# Mutating a nanobody against Rhodothermus IscA

The target is the Fe-S cluster assembly iron-binding protein IscA from Rhodothermus.

Target sequence: MKLRLTERDLRLRLEADDLEMLRQTGRVELATPFDAQTAFTCTLRIDAQTAVPVAHLDGSRLTVLLPTDEARQWLDSDQIGIEARQSAGPNRTLKLLIEKDIGCRHKPQARPSDATVEH

Starting nanobody, numbered sequentially along the chain: EVQLVESGGGVVQPGRSLRLSCAASGFTFSDSGMHWVRQAPGKGLEWIGNIFVYGSANYNPSLKSLVTISRDDSTNTLYLQMNSLRAEDTAIYYCARVAGDLYTGRLYLDYWGKGTLVTVSS

This is the structural model for those sequences.
Amino acid sequence: MKLRLTERDLRLRLEADDLEMLRQTGRVELATPFDAQTAFTCTLRIDAQTAVPVAHLDGSRLTVLLPTDEARQWLDSDQIGIEARQSAGPNRTLKLLIEKDIGCRHKPQARPSDATVEH
Amino acid sequence: EVQLVESGGGVVQPGRSLRLSCAASGFTFSDSGMHWVRQAPGKGLEWIGNIFVYGSANYNPSLKSLVTISRDDSTNTLYLQMNSLRAEDTAIYYCARVAGDLYTGRLYLDYWGKGTLVTVSS
């Protein structure tokens, strides 16, 4: 999963393996260690309680929540991405973009030939 | 602490239908994807299908017309509906929880039930 963060935009790009992790487990995460005690983390998570896509920052932990129904519509269709906006204080808006990054059609997915669970 | 208990197995005649249940406890069922896997006598494991956290299902192409996976998050129960049963559907049927390794990105089944035996016989 790739994160782009600007003063006005938060963009997540998910490759095929990231999309499968999100489908299967309901979440996908990136973590960048900065030293032995600290790491930056960004988690994209399907959430049954949120009404809209939303981002929360708590210290070094960024969490982006997707509503269950919107995640289903996105993941089970050809829809490339989800766009949302949230207040970032007085007269400021943060734009959220969560997008599929699957431009390479030739990357094979692992499929079981017998009774196995693989990706 | 995590427990998965399959039920609904038994002896059935060819051509009949059967619904298996998997009762889950010890984790937040609604936050987990779930899988069904079977093992016929003397054979390896065969993946039947899965159901995602958001409720859509995916199936082994060879079984797709014969099976339906569903979940009831209010009762923490996973279901497998099997139709038009054949002798080759004789197997132990397992439910399993899917997990992801954060560091490797690999998917695996971390907890399994003990299974329920389905015998399709005249």

All structures and binding outcomes here are computed predictions, with no measurements behind them.

## Step 1: V53A and D101N

Together, V53A and D101N are expected to weaken binding greatly. In the starting binder, Val53 of CDR2 rests against target Gly26, while Asp101 of CDR3 only grazes target Met21. The variant cannot be placed reliably on the target, so either the smaller side chain or the lost charge could be responsible. The starting design stays.

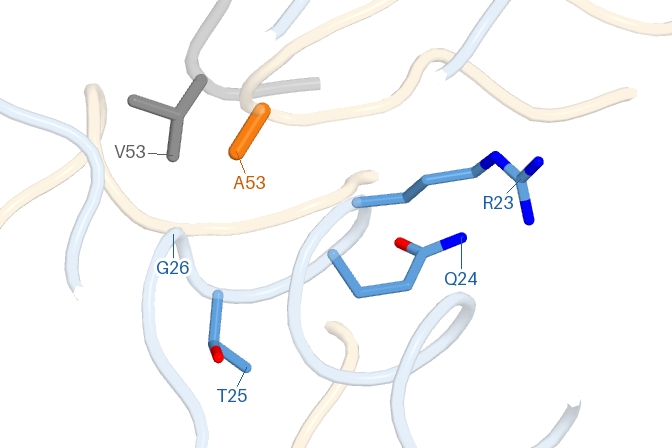
V53A beside target Arg23 to Gly26, with the old side chain gray, the new one orange and target residues blue. Only one of the repeated predictions is pictured each time, with dashes for its possible hydrogen bonds; only those that persist from model to model count as bonds in the text.

## Step 2: G105K

The G105K variant shows much better predicted binding. Gly105 in CDR3 hardly reaches target Met21, whereas lysine lies against target Asp17, Met21 and Val28 and forms a salt bridge with Asp18. Binder Leu102 also gains contact with target Arg27.

Lysine probably suits this site because its hydrocarbon stem covers nonpolar surface while its charged tip meets an acidic stretch of helix. This variant becomes the best design so far.

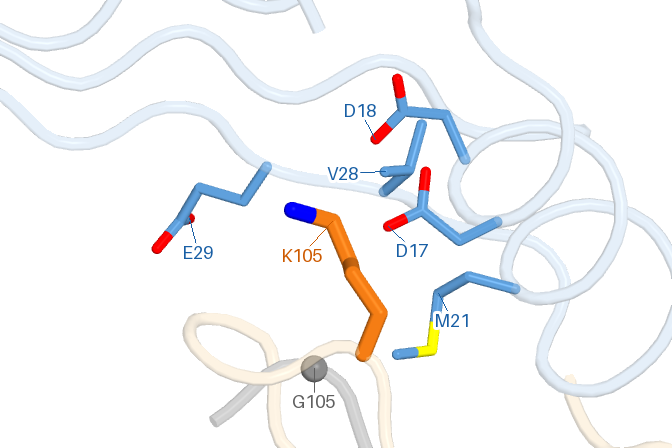
G105K with target Asp17, Asp18, Met21 and Val28.

## Step 3: G33H and R106H

The G33H/R106H mutant should, by prediction, bind far less avidly than the best design so far. Gly33 in CDR1 shares a backbone hydrogen bond with target Gln24, and binder Arg106 forms a salt bridge with target Asp114. No dependable pose emerges for the mutant. Histidine may crowd the close backbone approach at 33 or, being mostly neutral, fail to replace the charge at 106. Neither mutation is kept.

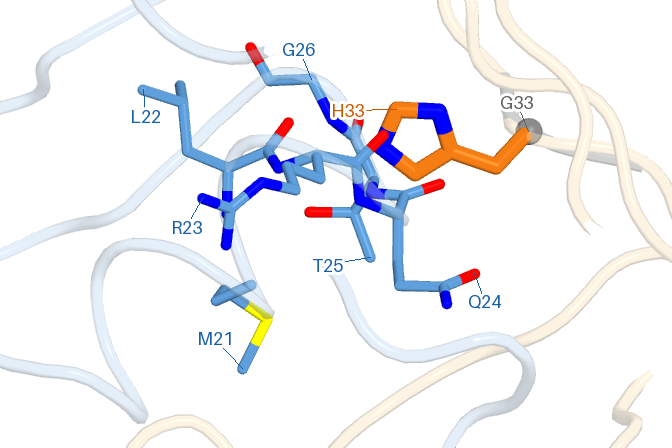
G33H, overlaid on the earlier design's pose, beside target Met21 to Gly26.

## Step 4: F52Y and Y108W

Introducing F52Y and Y108W increases the binder's predicted affinity. Tyr52 in CDR2 packs against target Arg23 and Gln24, as phenylalanine does. In CDR3, Trp108 brushes target Pro112 and Asp114, where tyrosine makes no lasting contact.

Binder Val53 gains a backbone hydrogen bond with target Arg23 and contact with Thr25, and binder Leu102 reaches target Met21, although binder His35 loses its hydrogen bond to target Gln24. The benefit may lie in this adjusted fit, but cannot be assigned to either mutation alone. Both are carried forward.

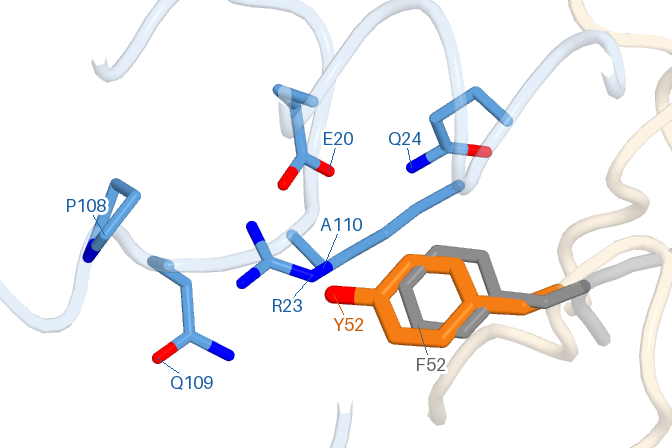
F52Y with target Glu20, Arg23 and Gln24.

## Step 5: L102P and W108Y

L102P with W108Y is expected to weaken binding. Leu102 in CDR3 touches target Met21, Arg27 and Glu29. Proline trades Met21 for Val28 and adds a backbone hydrogen bond with Glu29, while binder Tyr108 gives up the light contacts of tryptophan.

Binder His35 and Tyr52 gain hydrogen bonds to target Gln24 and Glu20, respectively, and binder Tyr103 meets target Ala31. These gains apparently do not offset the losses, and the pair is dropped.

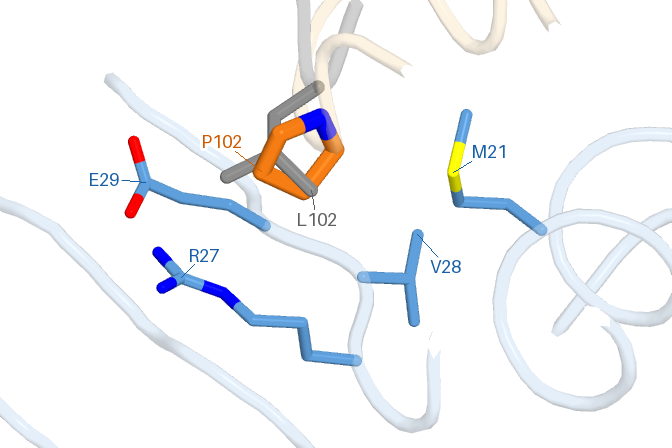
L102P with target Met21, Arg27, Val28 and Glu29.

## Step 6: S56Y and D110N

The S56Y/D110N variant shows much poorer computed binding. Ser56 in CDR2 hydrogen-bonds to target Asp76, whereas tyrosine merely leans on it. Binder position 110 makes no stable target contact in either form. Replacing a small partner for a carboxylate with a bulky ring is a plausible cause, though D110N could act indirectly through the shape of CDR3. Both are discarded.

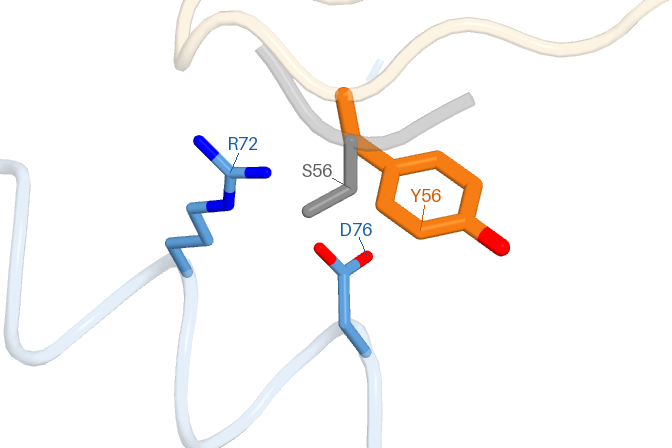
S56Y beside target Arg72 and Asp76.

## Step 7: V53T

The V53T mutant is predicted to bind less avidly than the best design so far. Threonine resembles valine in shape and still touches target Thr25 and Gly26, but the backbone hydrogen bond with target Arg23 disappears. Exchanging a methyl for a hydroxyl may make this close approach less favorable, since polar groups are costly to remove from water. The binder keeps Val53.

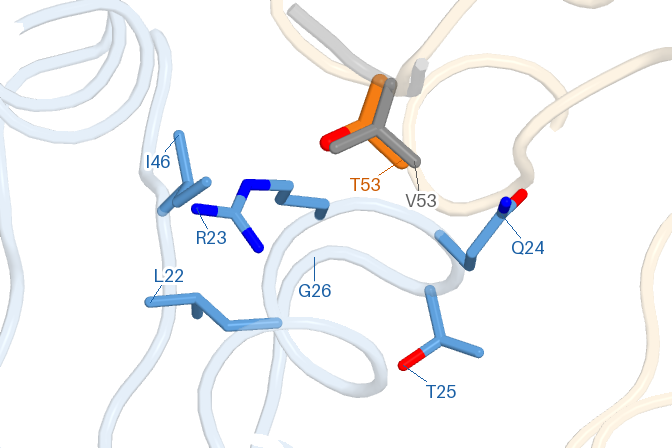
V53T with target Arg23, Thr25 and Gly26.

## Step 8: D101S and W108Y

Introducing D101S and W108Y decreases modelled affinity. Binder position 101 still only skims target Met21, and Tyr108 lacks tryptophan's slight contact with target Pro112 and Asp114. The binder also shifts: its Leu102 leaves target Arg27, and its Lys105 leaves target Met21 and Val28.

That lost packing may outweigh the new hydrogen bonds from binder His35 and Asn50 to target Gln24 and from binder Tyr52 to target Glu20. The best design so far stands.

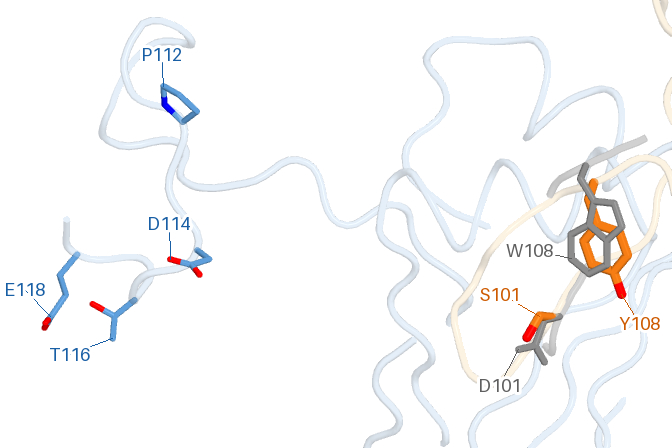
W108Y in the D101S/W108Y variant, near target Pro112, Asp114, Thr116 and Glu118.

## Step 9: Y54V and K105R

Y54V and K105R together are expected to weaken binding. Tyr54 in CDR2 lies against target Arg23, Arg72, Leu75 and Asp76 and hydrogen-bonds to Asp76. Valine retains a backbone hydrogen bond to target Arg72 and packs against Ile46, Ala71 and Arg72, but loses the bond to Asp76.

Binder Arg105 preserves lysine's contacts and adds a hydrogen bond to the backbone of target Glu29. Binder His35 and Tyr52 again gain bonds to target Gln24 and Glu20. Losing Tyr54 therefore seems the likelier cost, although it is not tested alone. Neither mutation is retained.

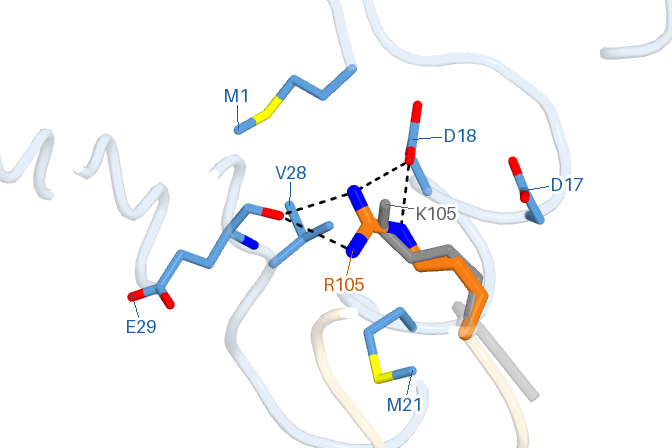
K105R with target Asp17, Asp18, Met21, Val28 and Glu29.

## Step 10: N50M and L107T

The N50M/L107T variant shows far poorer predicted binding. Met50 in CDR2 packs against target Gln24, which asparagine scarcely reaches. In CDR3, however, Leu107 spans target Glu20, Met21 and Gln24, and threonine retains only Met21. The shorter, more polar side chain probably covers this helix face poorly, though methionine may contribute to the loss. Both are set aside.

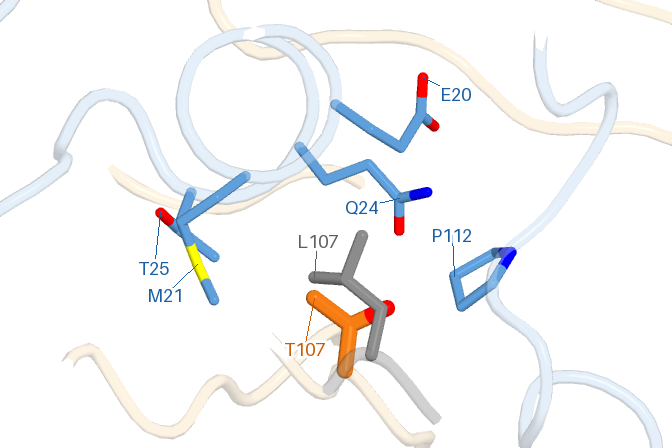
L107T with target Glu20, Met21 and Gln24.

## Step 11: Y52F and W108N

The Y52F/W108N mutant is expected to bind less avidly than the best design so far. Binder Phe52 still contacts target Arg23 and Gln24, but Asn108 has no persistent partner, and binder Leu102 loses target Met21. The result agrees with step 4 without separating the roles of the binder's Tyr52 and Trp108, both of which stay.

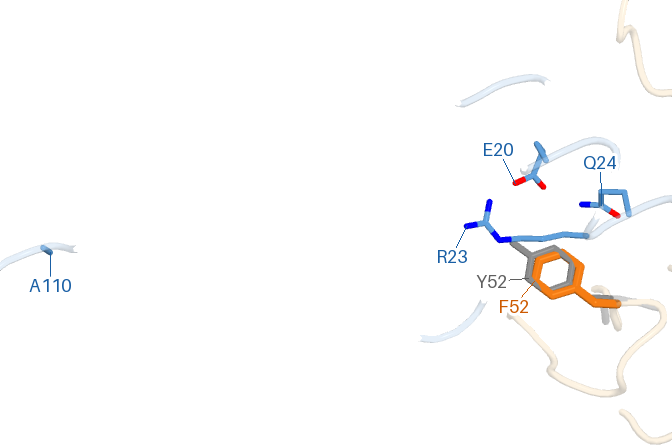
Y52F with target Glu20, Arg23, Gln24 and Ala110.

## Step 12: Y52F and L102P

Introducing Y52F and L102P lowers predicted affinity. The binder's ring at 52 stays against target Arg23 and Gln24, while Pro102 touches target Val28 and Glu29 without leucine's contacts to Met21 and Arg27. As in step 5, proline's short reach may be a handicap, though the second mutation clouds the comparison. The variant is not kept.

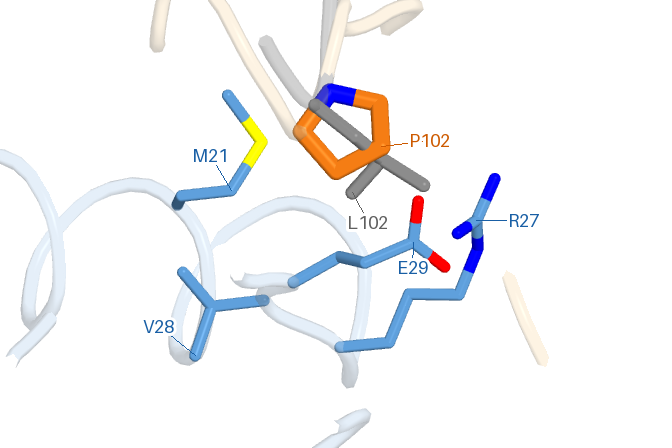
L102P beside target Met21 and Arg27 to Glu29.

## Step 13: G100Y and L102P

G100Y with L102P is expected to weaken binding sharply. Gly100 in CDR3 lightly touches target Met21 and Thr25, and tyrosine packs against Met21. Binder Pro102 now has no stable contact, however, and binder Lys105 loses target Met21 and Val28. Replacing a flexible glycine while adding a rigid proline may distort the loop. Neither mutation goes forward.

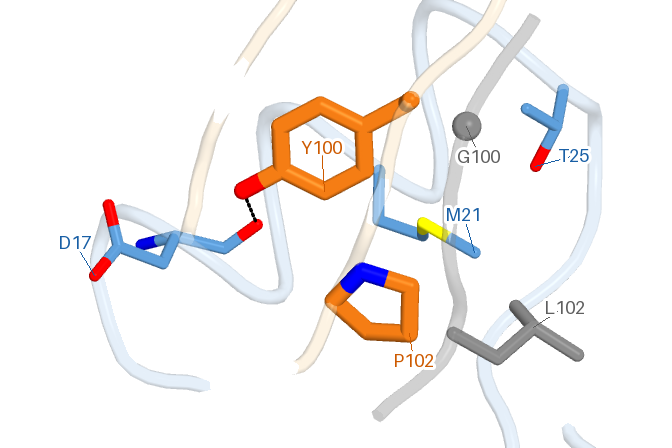
L102P and G100Y near target Asp17, Met21 and Thr25, with the old binder overlaid on the new pose.

## Step 14: S32H and L109I

The S32H/L109I variant shows better predicted binding. His32 in CDR1 grazes target Gln24 just as serine does, and Ile109 in CDR3 gives up leucine's faint contacts with target Pro112 and Asp114. Binder Tyr54 also loses its backbone hydrogen bond to target Arg72. These contacts do not explain the gain. Both mutations join the best design so far.

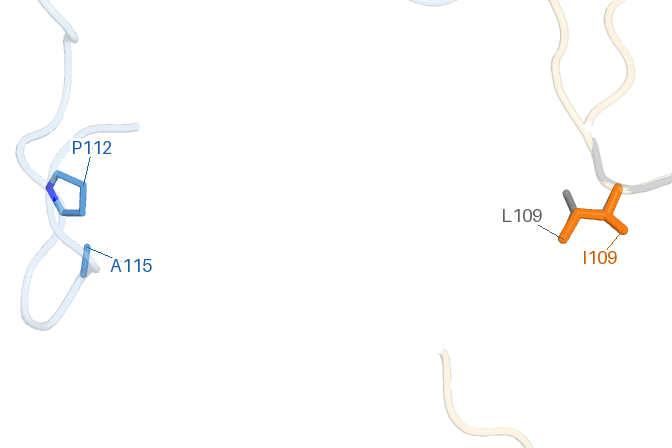
L109I near target Pro112 and Ala115.

## Step 15: L107R

The L107R mutant is predicted to bind less avidly than the best design so far. Arginine keeps leucine's contacts with target Glu20, Met21 and Gln24 and adds salt bridges to target Asp17 and Asp114, but the binder shifts. The new charge pairs may not repay the altered fit and the cost of partly burying a charge. The binder keeps Leu107.

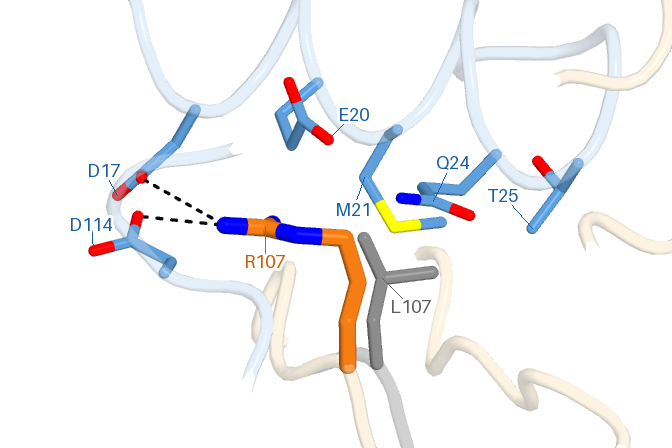
L107R with target Asp17, Glu20, Met21, Gln24 and Asp114.

## Step 16: Y54R and K105V

Introducing Y54R and K105V greatly decreases predicted affinity. The mutations remove the binder tyrosine that hydrogen-bonds to target Asp76 and packs against Arg23, Arg72 and Leu75, along with the lysine that pairs with target Asp18. The new pose is too uncertain to assign contacts. Valine cannot form the salt bridge, and arginine may be repelled by the target's nearby arginines. Both are rejected.

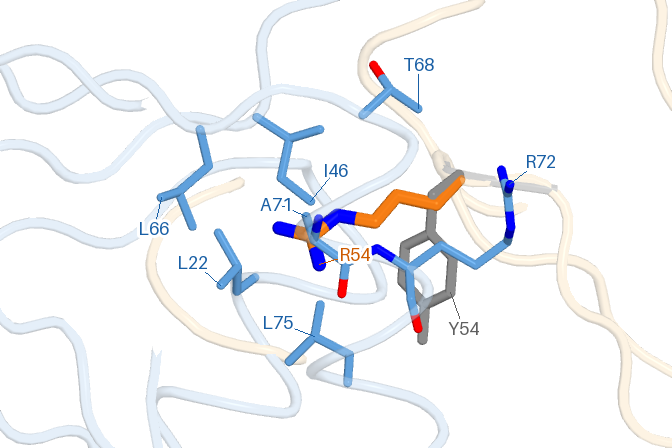
Y54R, overlaid on the earlier design's pose, near target Ile46, Ala71, Arg72 and Leu75.

## Step 17: L102F

L102F is expected to leave binding about as it is. Phenylalanine preserves leucine's contacts with target Met21, Arg27 and Glu29 and adds Val28. The site seems to accept a larger hydrophobic side chain without rewarding it, so the binder retains Leu102.

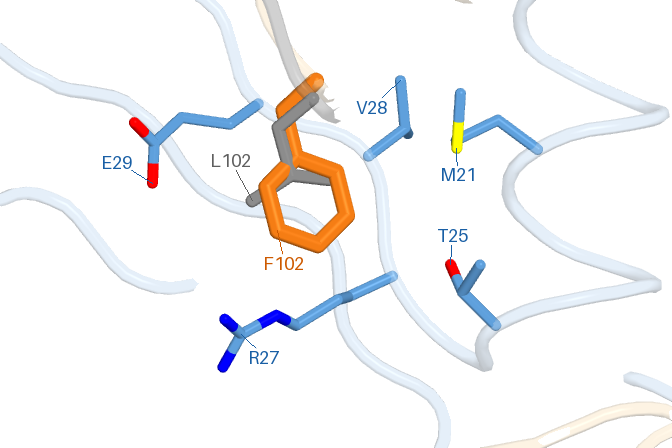
L102F with target Met21, Arg27, Val28 and Glu29.

## S32H, F52Y, G105K, Y108W and L109I together

The best design overall comes from step 14, and its predicted binding is far better than that of the starting nanobody.

Final sequence: EVQLVESGGGVVQPGRSLRLSCAASGFTFSDHGMHWVRQAPGKGLEWIGNIYVYGSANYNPSLKSLVTISRDDSTNTLYLQMNSLRAEDTAIYYCARVAGDLYTKRLWIDYWGKGTLVTVSS

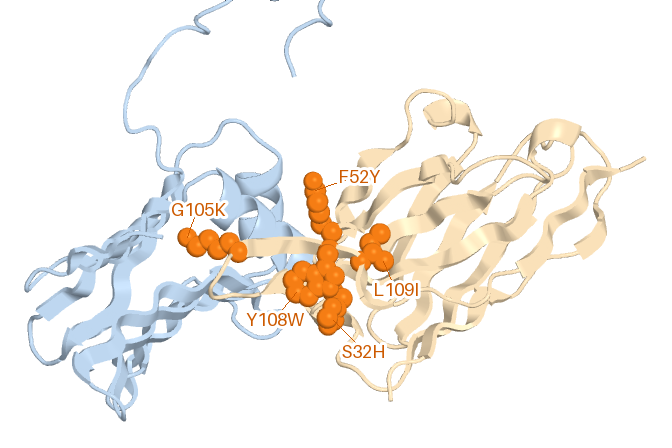
The final complex, with the target pale blue, the binder pale orange and side chains that differ from the start as orange spheres.

## What this target wants from a binder

The predictions favor a binder that covers the target from Asp17 to Glu29 and reaches the helix bearing Arg72, Leu75 and Asp76. In CDR3, the clearest preference is for a long, positive side chain at 105, where lysine pairs with target Asp18 and covers Met21. Hydrophobic binder residues complete this patch: leucine at 107, and leucine or phenylalanine at 102.

In CDR2, the favored arrangement sets an aromatic ring at 52 against target Arg23 and Gln24, nonpolar Val53 against target Thr25 and Gly26, and the hydroxyls of Tyr54 and Ser56 toward target Asp76. Binder Gly33 and Val98 meet target Gln24 through a backbone hydrogen bond and packing, respectively. The binder's Tyr52 with Trp108, and His32 with Ile109, are supported only as pairs.

The predictions disfavor threonine at binder position 53 and arginine at 107. Paired mutations also suggest avoiding bulk at 33, 56 and 100, proline at 102, threonine at 107 and loss of tyrosine at 54. Extra hydrogen bonds or salt bridges do not ensure better predicted binding, especially when existing packing is disturbed.